A nanobody against a STAS domain protein from Oxalobacter

The site on this STAS domain-containing protein from Oxalobacter posed a problem of mixed chemistry. Its helices displayed alanines, leucines and valines among serines, a tyrosine and basic residues, while adjoining loops added a phenylalanine and an aspartate. A partner had to cover the nonpolar surface without stranding polar groups.

Target sequence: MSVSITSLSFSSAKEALKTGLEAIKGGQTAFDLGSITTTDSSSIAVMLAWQRAAKAASTPLQFLNTPDNILSLAALYGVTDLLGLPAPVNAHGEATH

Starting nanobody sequence: QVQLVETGGGLVQAGGSLRLSCAASGNISSIKEMGWFRQAPGKQRELVAAILLFDVPVYADSVKGRFTISRDNTKGSVYLQMNSLKPEDTAVYYCAASLYFRLNGRYDYWGRGTQVTVSS

The two are predicted to dock like this:
Amino acid sequence: MSVSITSLSFSSAKEALKTGLEAIKGGQTAFDLGSITTTDSSSIAVMLAWQRAAKAASTPLQFLNTPDNILSLAALYGVTDLLGLPAPVNAHGEATH
Amino acid sequence: QVQLVETGGGLVQAGGSLRLSCAASGNISSIKEMGWFRQAPGKQRELVAAILLFDVPVYADSVKGRFTISRDNTKGSVYLQMNSLKPEDTAVYYCAASLYFRLNGRYDYWGRGTQVTVSS
Repeated sequence: MSVSITSLSFSSAKEALKTGLEAIKGGQTAFDLGSITTTDSSSIAVMLAWQRAAKAASTPLQFLNTPDNILSLAALYGVTDLLGLPAPVNAHGEATH
Repeated sequence: QVQLVETGGGLVQAGGSLRLSCAASGNISSIKEMGWFRQAPGKQRELVAAILLFDVPVYADSVKGRFTISRDNTKGSVYLQMNSLKPEDTAVYYCAASLYFRLNGRYDYWGRGTQVTVSS
């Protein structure tokens, strides 16, 4: 069962955080990020807060269809594994690990 | 404009602790993110820890469990508590601040740095 996240940048971060935390409390285990078009480091902050809440609730949380910008930011901040994200893929579609 | 000044560096034996402080001055209400970076001789500058939106901390793998970043939102100050220090932690530590939530993690303002030396 998944929830579609449509906006995850600074302007929507507060509402996205609230909505996602409510979904985690309601038992949701997957967030679909495939519709997100704009991202910044706020995206990482919200996703980390969601994973922290999910961990505290002993509930797995999976991110689906994560945009490349978020994968790059997660790698830059060293939080790819913490967020449960796939390793970055190079321009030729090959896994880098 | 923002100016950053690091304090708290010095010489410490392995296993010891240090607390770094970063004081921000100028237009501190505009600061969106703050963090600590370090650079050892001959190496690239690397992220140590940062506080993102909603006071969410991030840490380099090499320091997780040993270092704690914290922030005084009213003073624009950021701190790095460094415990269980290792010789590998020897570096110049820089405070950094950004006025924007970053697409690429680059920071707009940097302090002059403070030397941390960990002896065995």

Every structure and binding outcome here came from computation, and none from measurement. Numbering runs sequentially along each chain, without an antibody scheme. All mutations were in the nanobody, and each design was compared with its parent, the best design up to that point.

With p.Phe54Asp + p.Tyr59Phe built in, the nanobody was predicted to be a far looser partner. In CDR2, Phe54 had lain against target Ala13, Lys14, Leu17 and Val46, while Tyr59 only grazed target Tyr77 and Gly78. No reliable pose emerged. Aspartate seemed ill suited to that largely nonpolar patch, although the mutations were not separated.

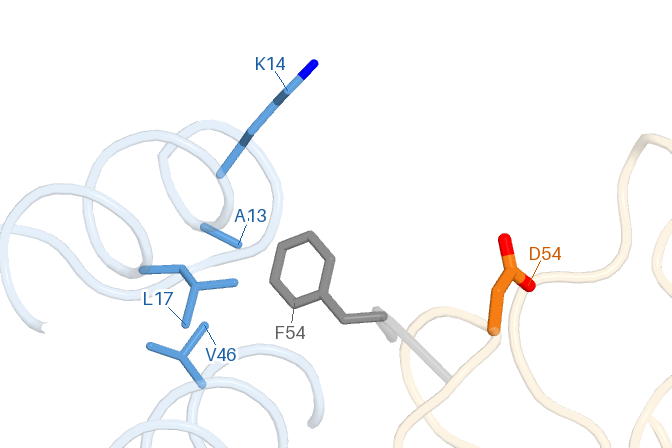
The p.Phe54Asp variant is laid onto the parent's pose near target Ala13, Lys14, Leu17 and Val46, with old side chains gray, new ones orange and target residues blue. Dashes in these pictures mark polar contacts in a single prediction; a bond that most other predictions lack is treated as absent in the text.

For p.Leu53Ile, modelled binding deteriorated sharply. Leu53 of CDR2 had rested on target Phe10 and Ser42, and the variant could not be placed with confidence. Since the two side chains are isomers, branching closer to the backbone probably mattered more than hydrophobicity.

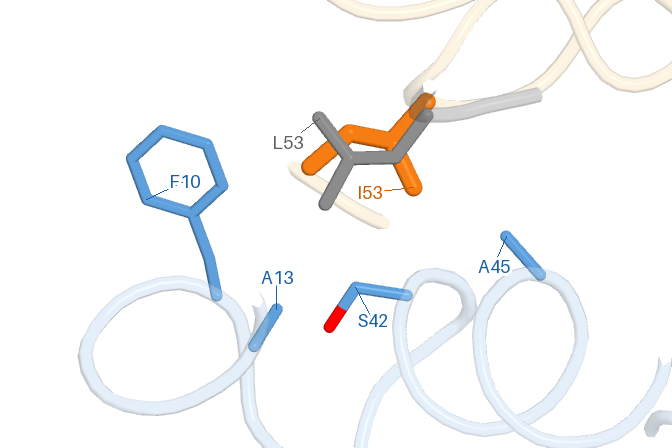
The p.Leu53Ile mutation is shown with target Phe10, Ala13, Ser42 and Ala45.

The p.Leu53Gln + p.Phe54Val variant, modelled with the target, appeared a much weaker binder. It had no dependable pose. Glutamine brought a polar amide to the position facing target Phe10, and valine offered less reach toward target Ala13 and Leu17, so either could have been responsible.

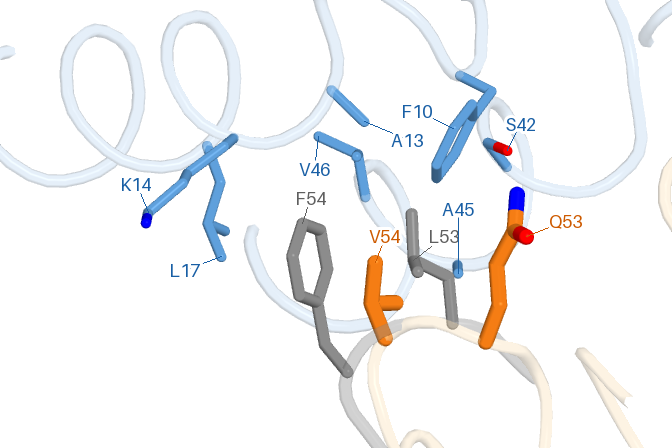
The p.Leu53Gln + p.Phe54Val variant is overlaid on the parent's pose beside target Phe10, Ala13, Leu17 and Ser42.

According to the prediction, p.Glu33Phe + p.Leu53Ile bound far worse than the parent. Glu33 of CDR1 had hydrogen-bonded to target Ser41 and Tyr77, which a phenylalanine side chain cannot do. The pose was again uncertain, but Ile53 alone had already produced that result, leaving the effect of Phe33 unknown.

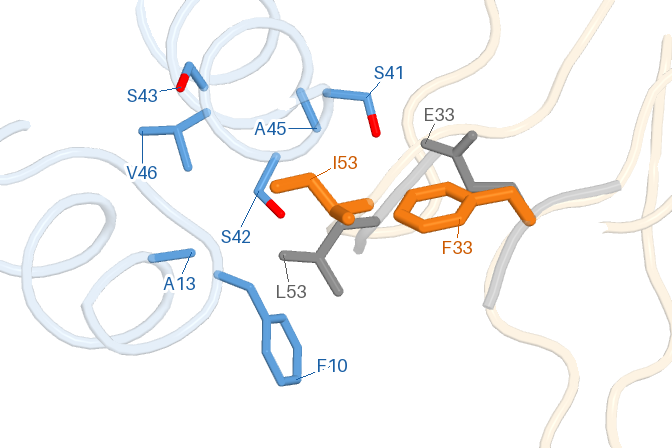
The p.Glu33Phe + p.Leu53Ile variant is set on the parent's pose near target Phe10, Ser41 and Ser42.

Introducing p.Val58Phe gave the target a far looser partner in the model. Val58 of CDR2 had sat against target Val79, and no trustworthy arrangement was found for its replacement. The ring may have been too bulky for the space.

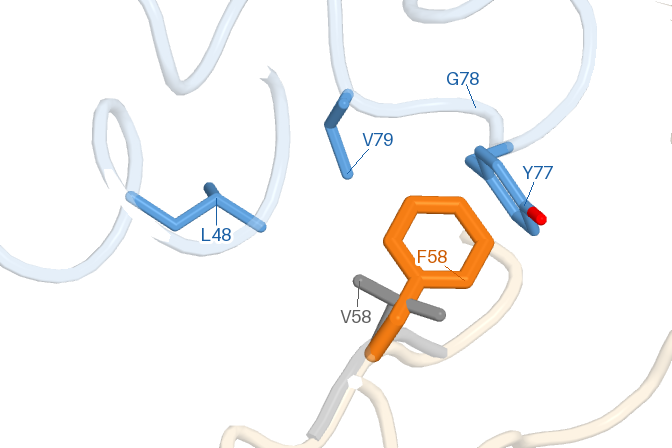
The p.Val58Phe variant is superimposed on the parent's pose by target Leu48, Tyr77, Gly78 and Val79.

For p.Val56Ile, predicted binding improved. The CDR2 side chain met target Ala45 and Leu48 both before and after. Isoleucine keeps valine's branching and adds one carbon, which plausibly filled the space over this nonpolar helix face more completely. This design became the parent.

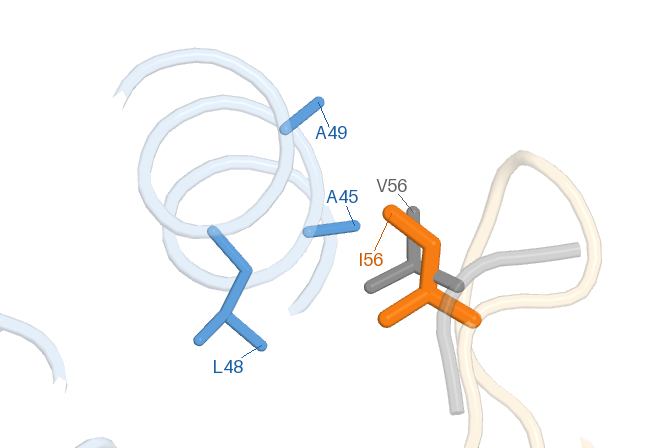
The p.Val56Ile mutation is shown against target Ala45, Leu48 and Ala49.

In the modelled complex, p.Glu33Thr + p.Phe54Tyr seemed a much weaker binder. Its placement was unreliable. Threonine was perhaps too short to reproduce Glu33's bonds to target Ser41 and Tyr77, while tyrosine added a hydroxyl to the ring that had covered target Ala13 and Leu17. Their costs could not be told apart.

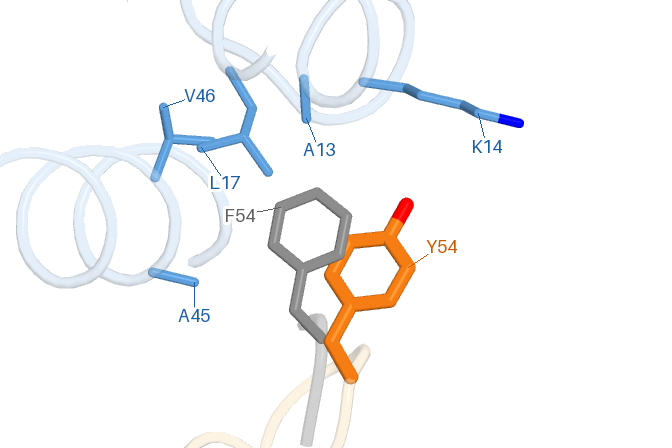
The p.Glu33Thr + p.Phe54Tyr variant is laid onto the parent's pose, showing position 54 near target Ala13, Lys14 and Leu17.

By the prediction, p.Phe101Tyr + p.Leu103Glu bound better than the parent. In CDR3, Tyr101 preserved the ring's contact with target Phe10 and Asp40. Leu103 had only brushed target Thr39, Asp40 and Leu73, whereas Glu103 formed a backbone-mediated hydrogen bond with target Asn69; binder Arg102 lost one of its bonds to target Ser41. More polar groups may have suited this edge of the site. Both mutations were carried forward, with neither individually credited.

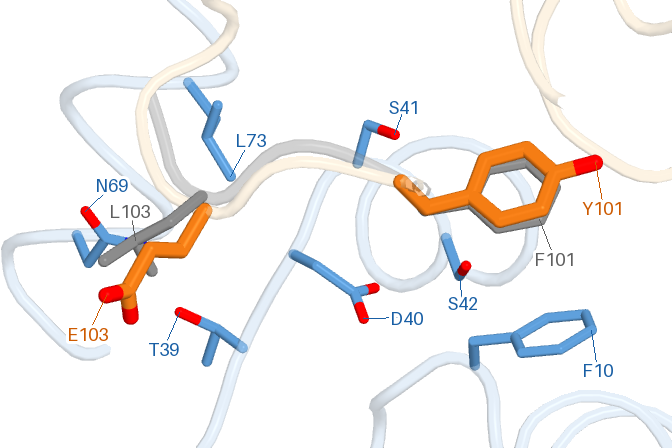
The p.Phe101Tyr + p.Leu103Glu pair is shown with target Phe10, Asp40, Asn69 and Leu73.

With p.Leu53Phe engineered in, the nanobody was expected to be a looser partner. The ring kept leucine's contacts with target Phe10 and Ser42 and also reached target Ala13 and Lys14. Wider contact did not explain the loss, which suggested again that this position was particular about shape.

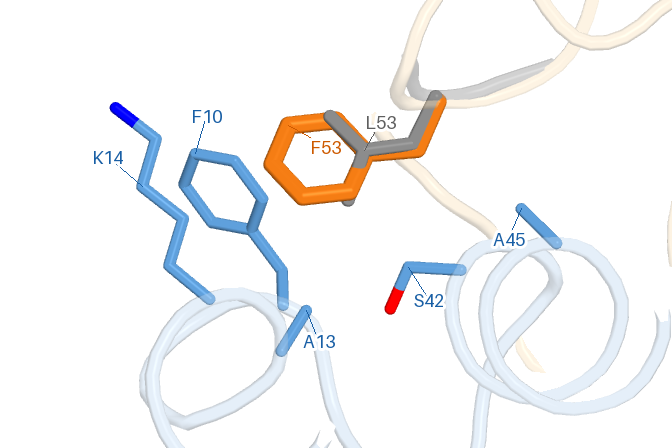
The p.Leu53Phe mutation is shown among target Phe10, Ala13, Lys14 and Ser42.

For p.Ala50Asn, computed binding deteriorated. Both side chains at this CDR2 position barely reached target Tyr77, but binder Glu33 lost its hydrogen bond to that tyrosine. The larger amide may have disturbed the pairing, and a new contact between binder Glu103 and target Asp40 did not compensate.

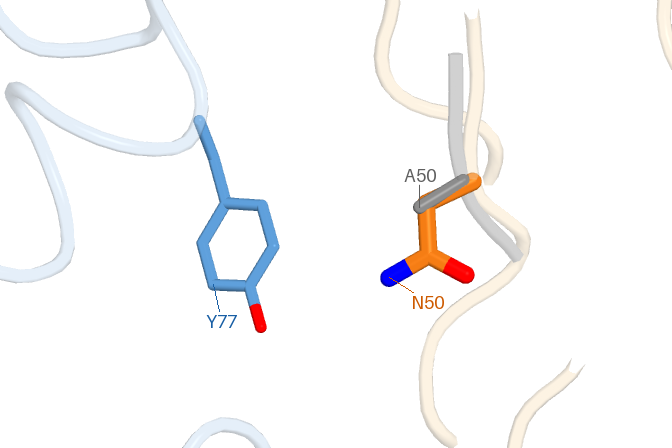
The p.Ala50Asn mutation is shown beside target Tyr77.

The p.Asn104Asp variant, as modelled, was seemingly a stronger binder. Asparagine and aspartate alike only skimmed target Leu73 and Leu76, so the contacts offered no explanation. The added charge might have acted at a distance or on the shape of CDR3. Asp104 was retained.

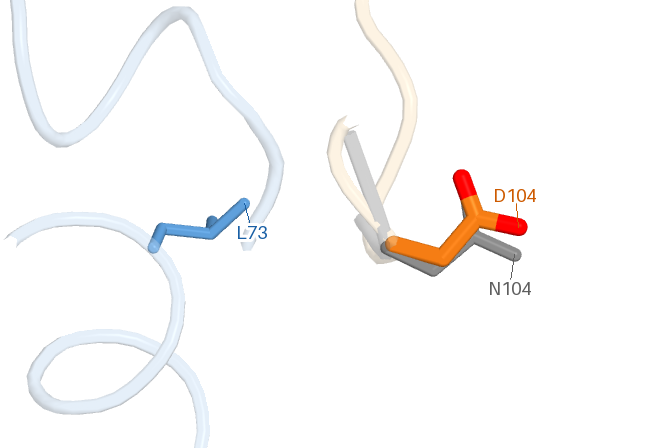
The p.Asn104Asp mutation is shown near target Leu73.

According to the model, p.Tyr59Phe + p.Tyr101Arg bound far worse than the parent. Phe59 still grazed target Tyr77 but no longer Gly78, and Arg101 lay on target Phe10 and Asp40 as tyrosine had. A positive charge beside the aspartate brought no evident rescue, and these small contact changes did not account for the size of the loss.

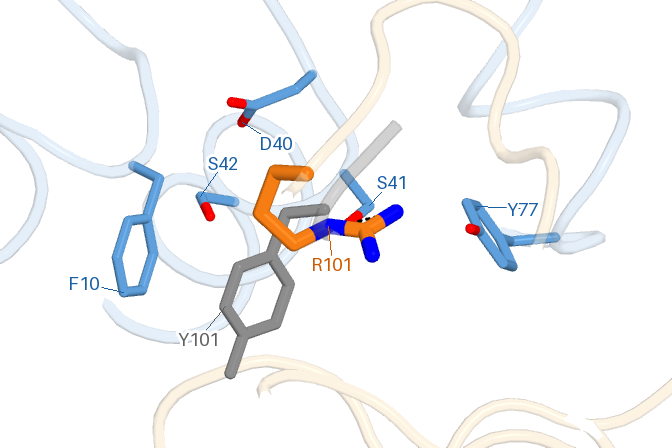
The p.Tyr59Phe + p.Tyr101Arg variant is shown at position 101, with target Phe10, Asp40 and Ser41.

Installing p.Val58Tyr was predicted to leave the target with a much looser partner. Val58 had touched target Tyr77 and Val79, but the pose shifted and Tyr58 landed on target Phe10 and Asp40. Binder Glu33 and framework Leu47 lost their bond and packing, respectively, with target Tyr77, and binder Leu52 left target Ile44. Binder Phe54 gained target Ala49. As with phenylalanine, the original niche apparently could not hold a ring.

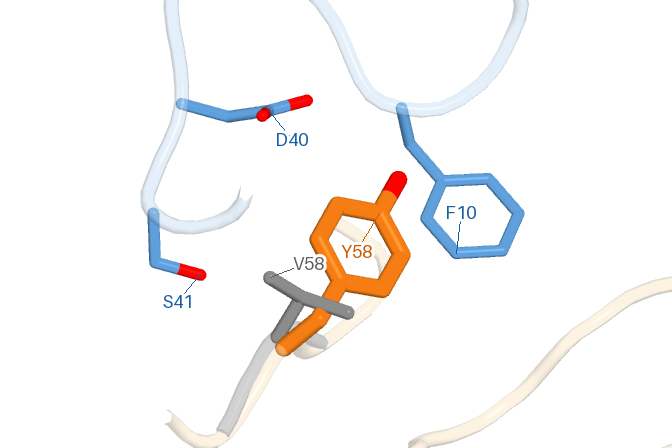
For p.Val58Tyr, the parent is laid onto the new pose near target Phe10, Asp40 and Ser41.

For p.Tyr101Lys + p.Arg102Trp, binding in the model deteriorated. Lys101 made no stable contact, and Trp102 merely brushed target Asp40, giving up the backbone-to-backbone hydrogen bond with target Ser41. Binder Glu33 also lost Ser41, and binder Glu103 lost target Asn69. CDR3 seemed to have loosened its hold, despite new packing elsewhere, including binder Lys32 on target Phe10.

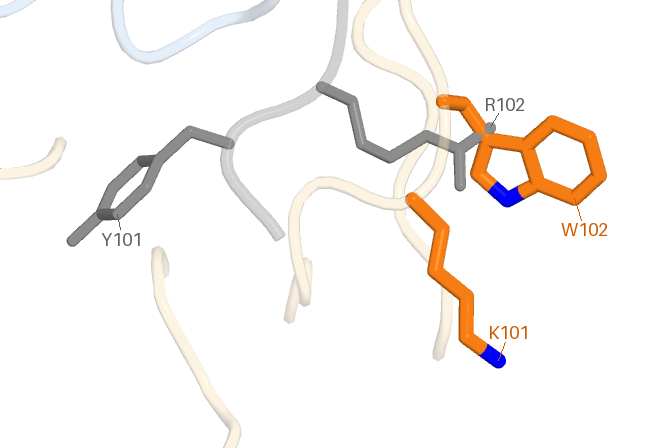
For p.Tyr101Lys + p.Arg102Trp, the parent is laid onto the new pose, with no target residue near enough to draw.

Modelled in complex, p.Leu52Ile + p.Leu53Pro appeared a far weaker binder. In CDR2, Ile52 kept leucine's contacts with target Ile44, Ala45 and Tyr77, but Pro53 exchanged target Phe10 for Ser41. Binder Phe54 lost target Leu17, Ile56 lost target Leu48, and Glu33 lost its bond to target Tyr77. Proline may have reshaped the loop, though it was not tested alone.

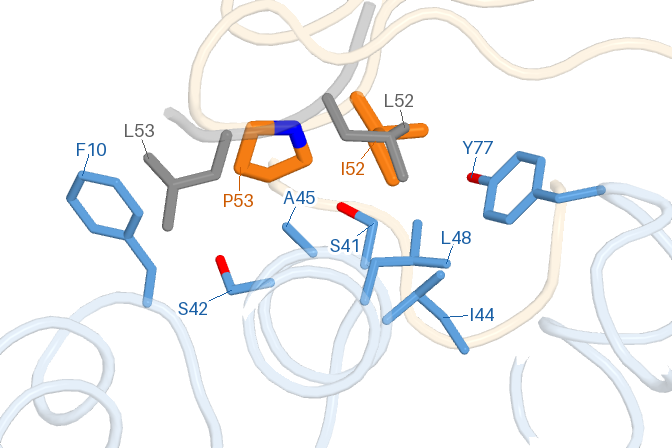
The p.Leu52Ile + p.Leu53Pro pair is shown with target Phe10, Ser42, Ile44 and Tyr77.

The prediction had p.Ser98Ala + p.Arg102Pro binding better than the parent. Position 98 of CDR3 made no lasting target contact in either form. Pro102 kept the backbone bond to target Ser41, presumably through its carbonyl, and may have stiffened the loop in a suitable shape. Binder Ile56 lost contact with target Ala49, and Glu103 its bond to target Asn69. The mutations were carried forward together.

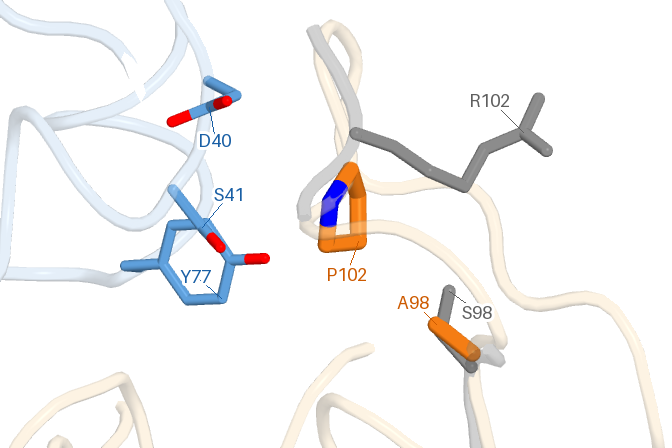
The p.Ser98Ala + p.Arg102Pro variant is shown with target Asp40, Ser41 and Tyr77.

With p.Tyr101Lys + p.Pro102Leu in place, the nanobody was computed to be a far looser partner. Neither new residue held a steady contact, so the packing on target Phe10 and Asp40 and the backbone bond to target Ser41 disappeared. Binder Glu103 also left Asp40, while Ile56 regained target Ala49. A flexible lysine seemed a poor substitute for the ring.

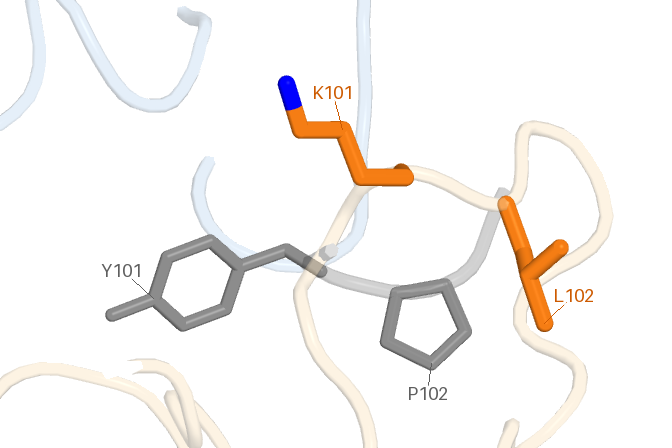
For p.Tyr101Lys + p.Pro102Leu, the parent is overlaid on the new pose, with no target residue within drawing range.

For p.Pro102Leu alone, predicted binding deteriorated. Leu102 kept the backbone bond to target Ser41 and even added another, so the cost perhaps lay in lost rigidity. The decline was smaller than in the preceding design, implicating Lys101 in the detachment seen there.

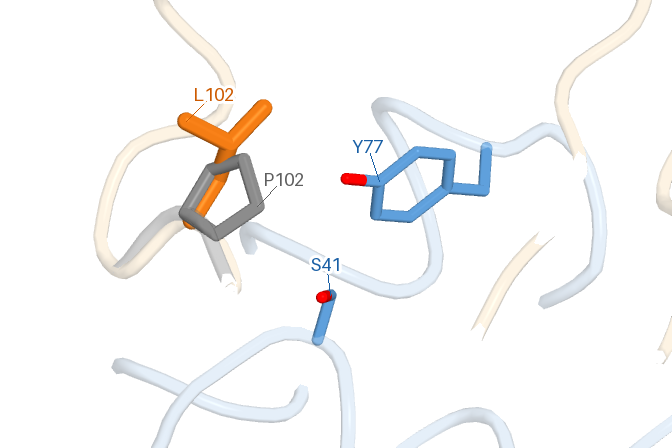
The p.Pro102Leu mutation is shown beside target Ser41 and Tyr77.

The modelled p.Pro102Asn + p.Asp104Asn variant was seemingly a weaker binder. Asn102 also kept and supplemented the bonding to target Ser41, while Asn104 grazed target Leu73 but no longer Leu76. Removing proline and having asparagine at 104 had each been less favorable separately, so both probably contributed.

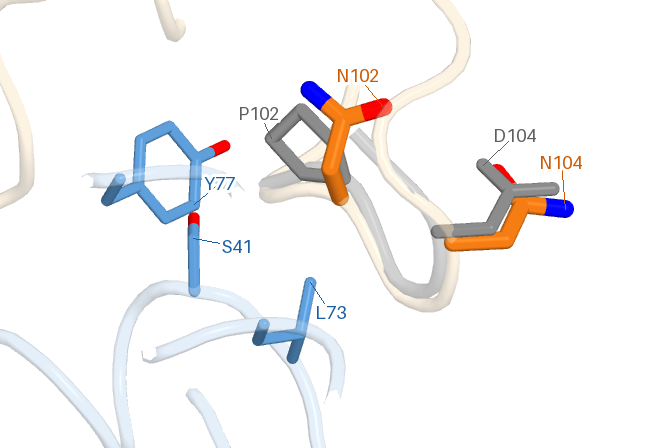
The p.Pro102Asn + p.Asp104Asn pair is shown with target Ser41, Leu73 and Tyr77.

The best design overall carried p.Val56Ile + p.Ser98Ala + p.Phe101Tyr + p.Arg102Pro + p.Leu103Glu + p.Asn104Asp. It was predicted to bind far better than the starting nanobody, with a confidently modelled interface.

Final nanobody sequence: QVQLVETGGGLVQAGGSLRLSCAASGNISSIKEMGWFRQAPGKQRELVAAILLFDIPVYADSVKGRFTISRDNTKGSVYLQMNSLKPEDTAVYYCAAALYYPEDGRYDYWGRGTQVTVSS

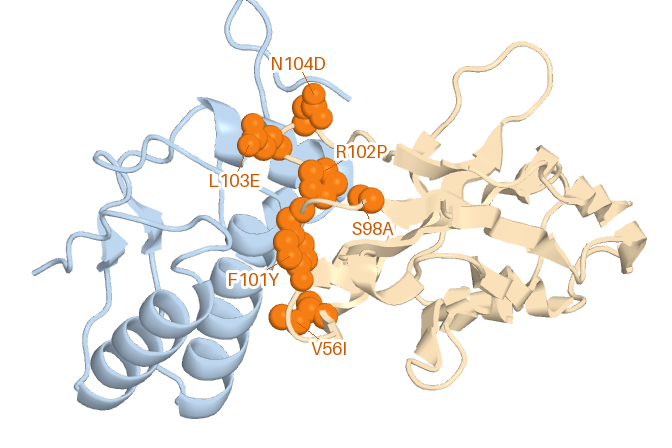
The whole final complex is shown with the target pale blue, the nanobody pale orange and side chains differing from the start as orange spheres.

The predictions favored a closely fitted nonpolar CDR2: Leu52 on target Ile44, Ala45 and Tyr77, Leu53 on target Phe10 and Ser42, Phe54 on target Ala13, Lys14 and Leu17, Ile56 on target Ala45 and Leu48, and compact Val58 on target Tyr77 and Val79. Binder Leu47 and small Ala50 also covered Tyr77. Polar anchoring came from binder Glu33, bonded to target Ser41 and Tyr77, and framework Lys64, bonded to the backbone of target Gly78.

In CDR3, the predictions favored an aromatic ring at 101 over target Phe10 and Asp40, proline at 102 with its backbone bonded to target Ser41, and aspartate at 104, with Glu103 and Ala98 supported only in combination. They disfavored rings at 58, asparagine at 50, every tested replacement of Leu53, and designs that changed Glu33 or Phe54 or put a basic residue at 101, although several of these were tried only in pairs. Extra contacts alone did not ensure better predicted binding; side-chain fit and loop shape appeared to matter more.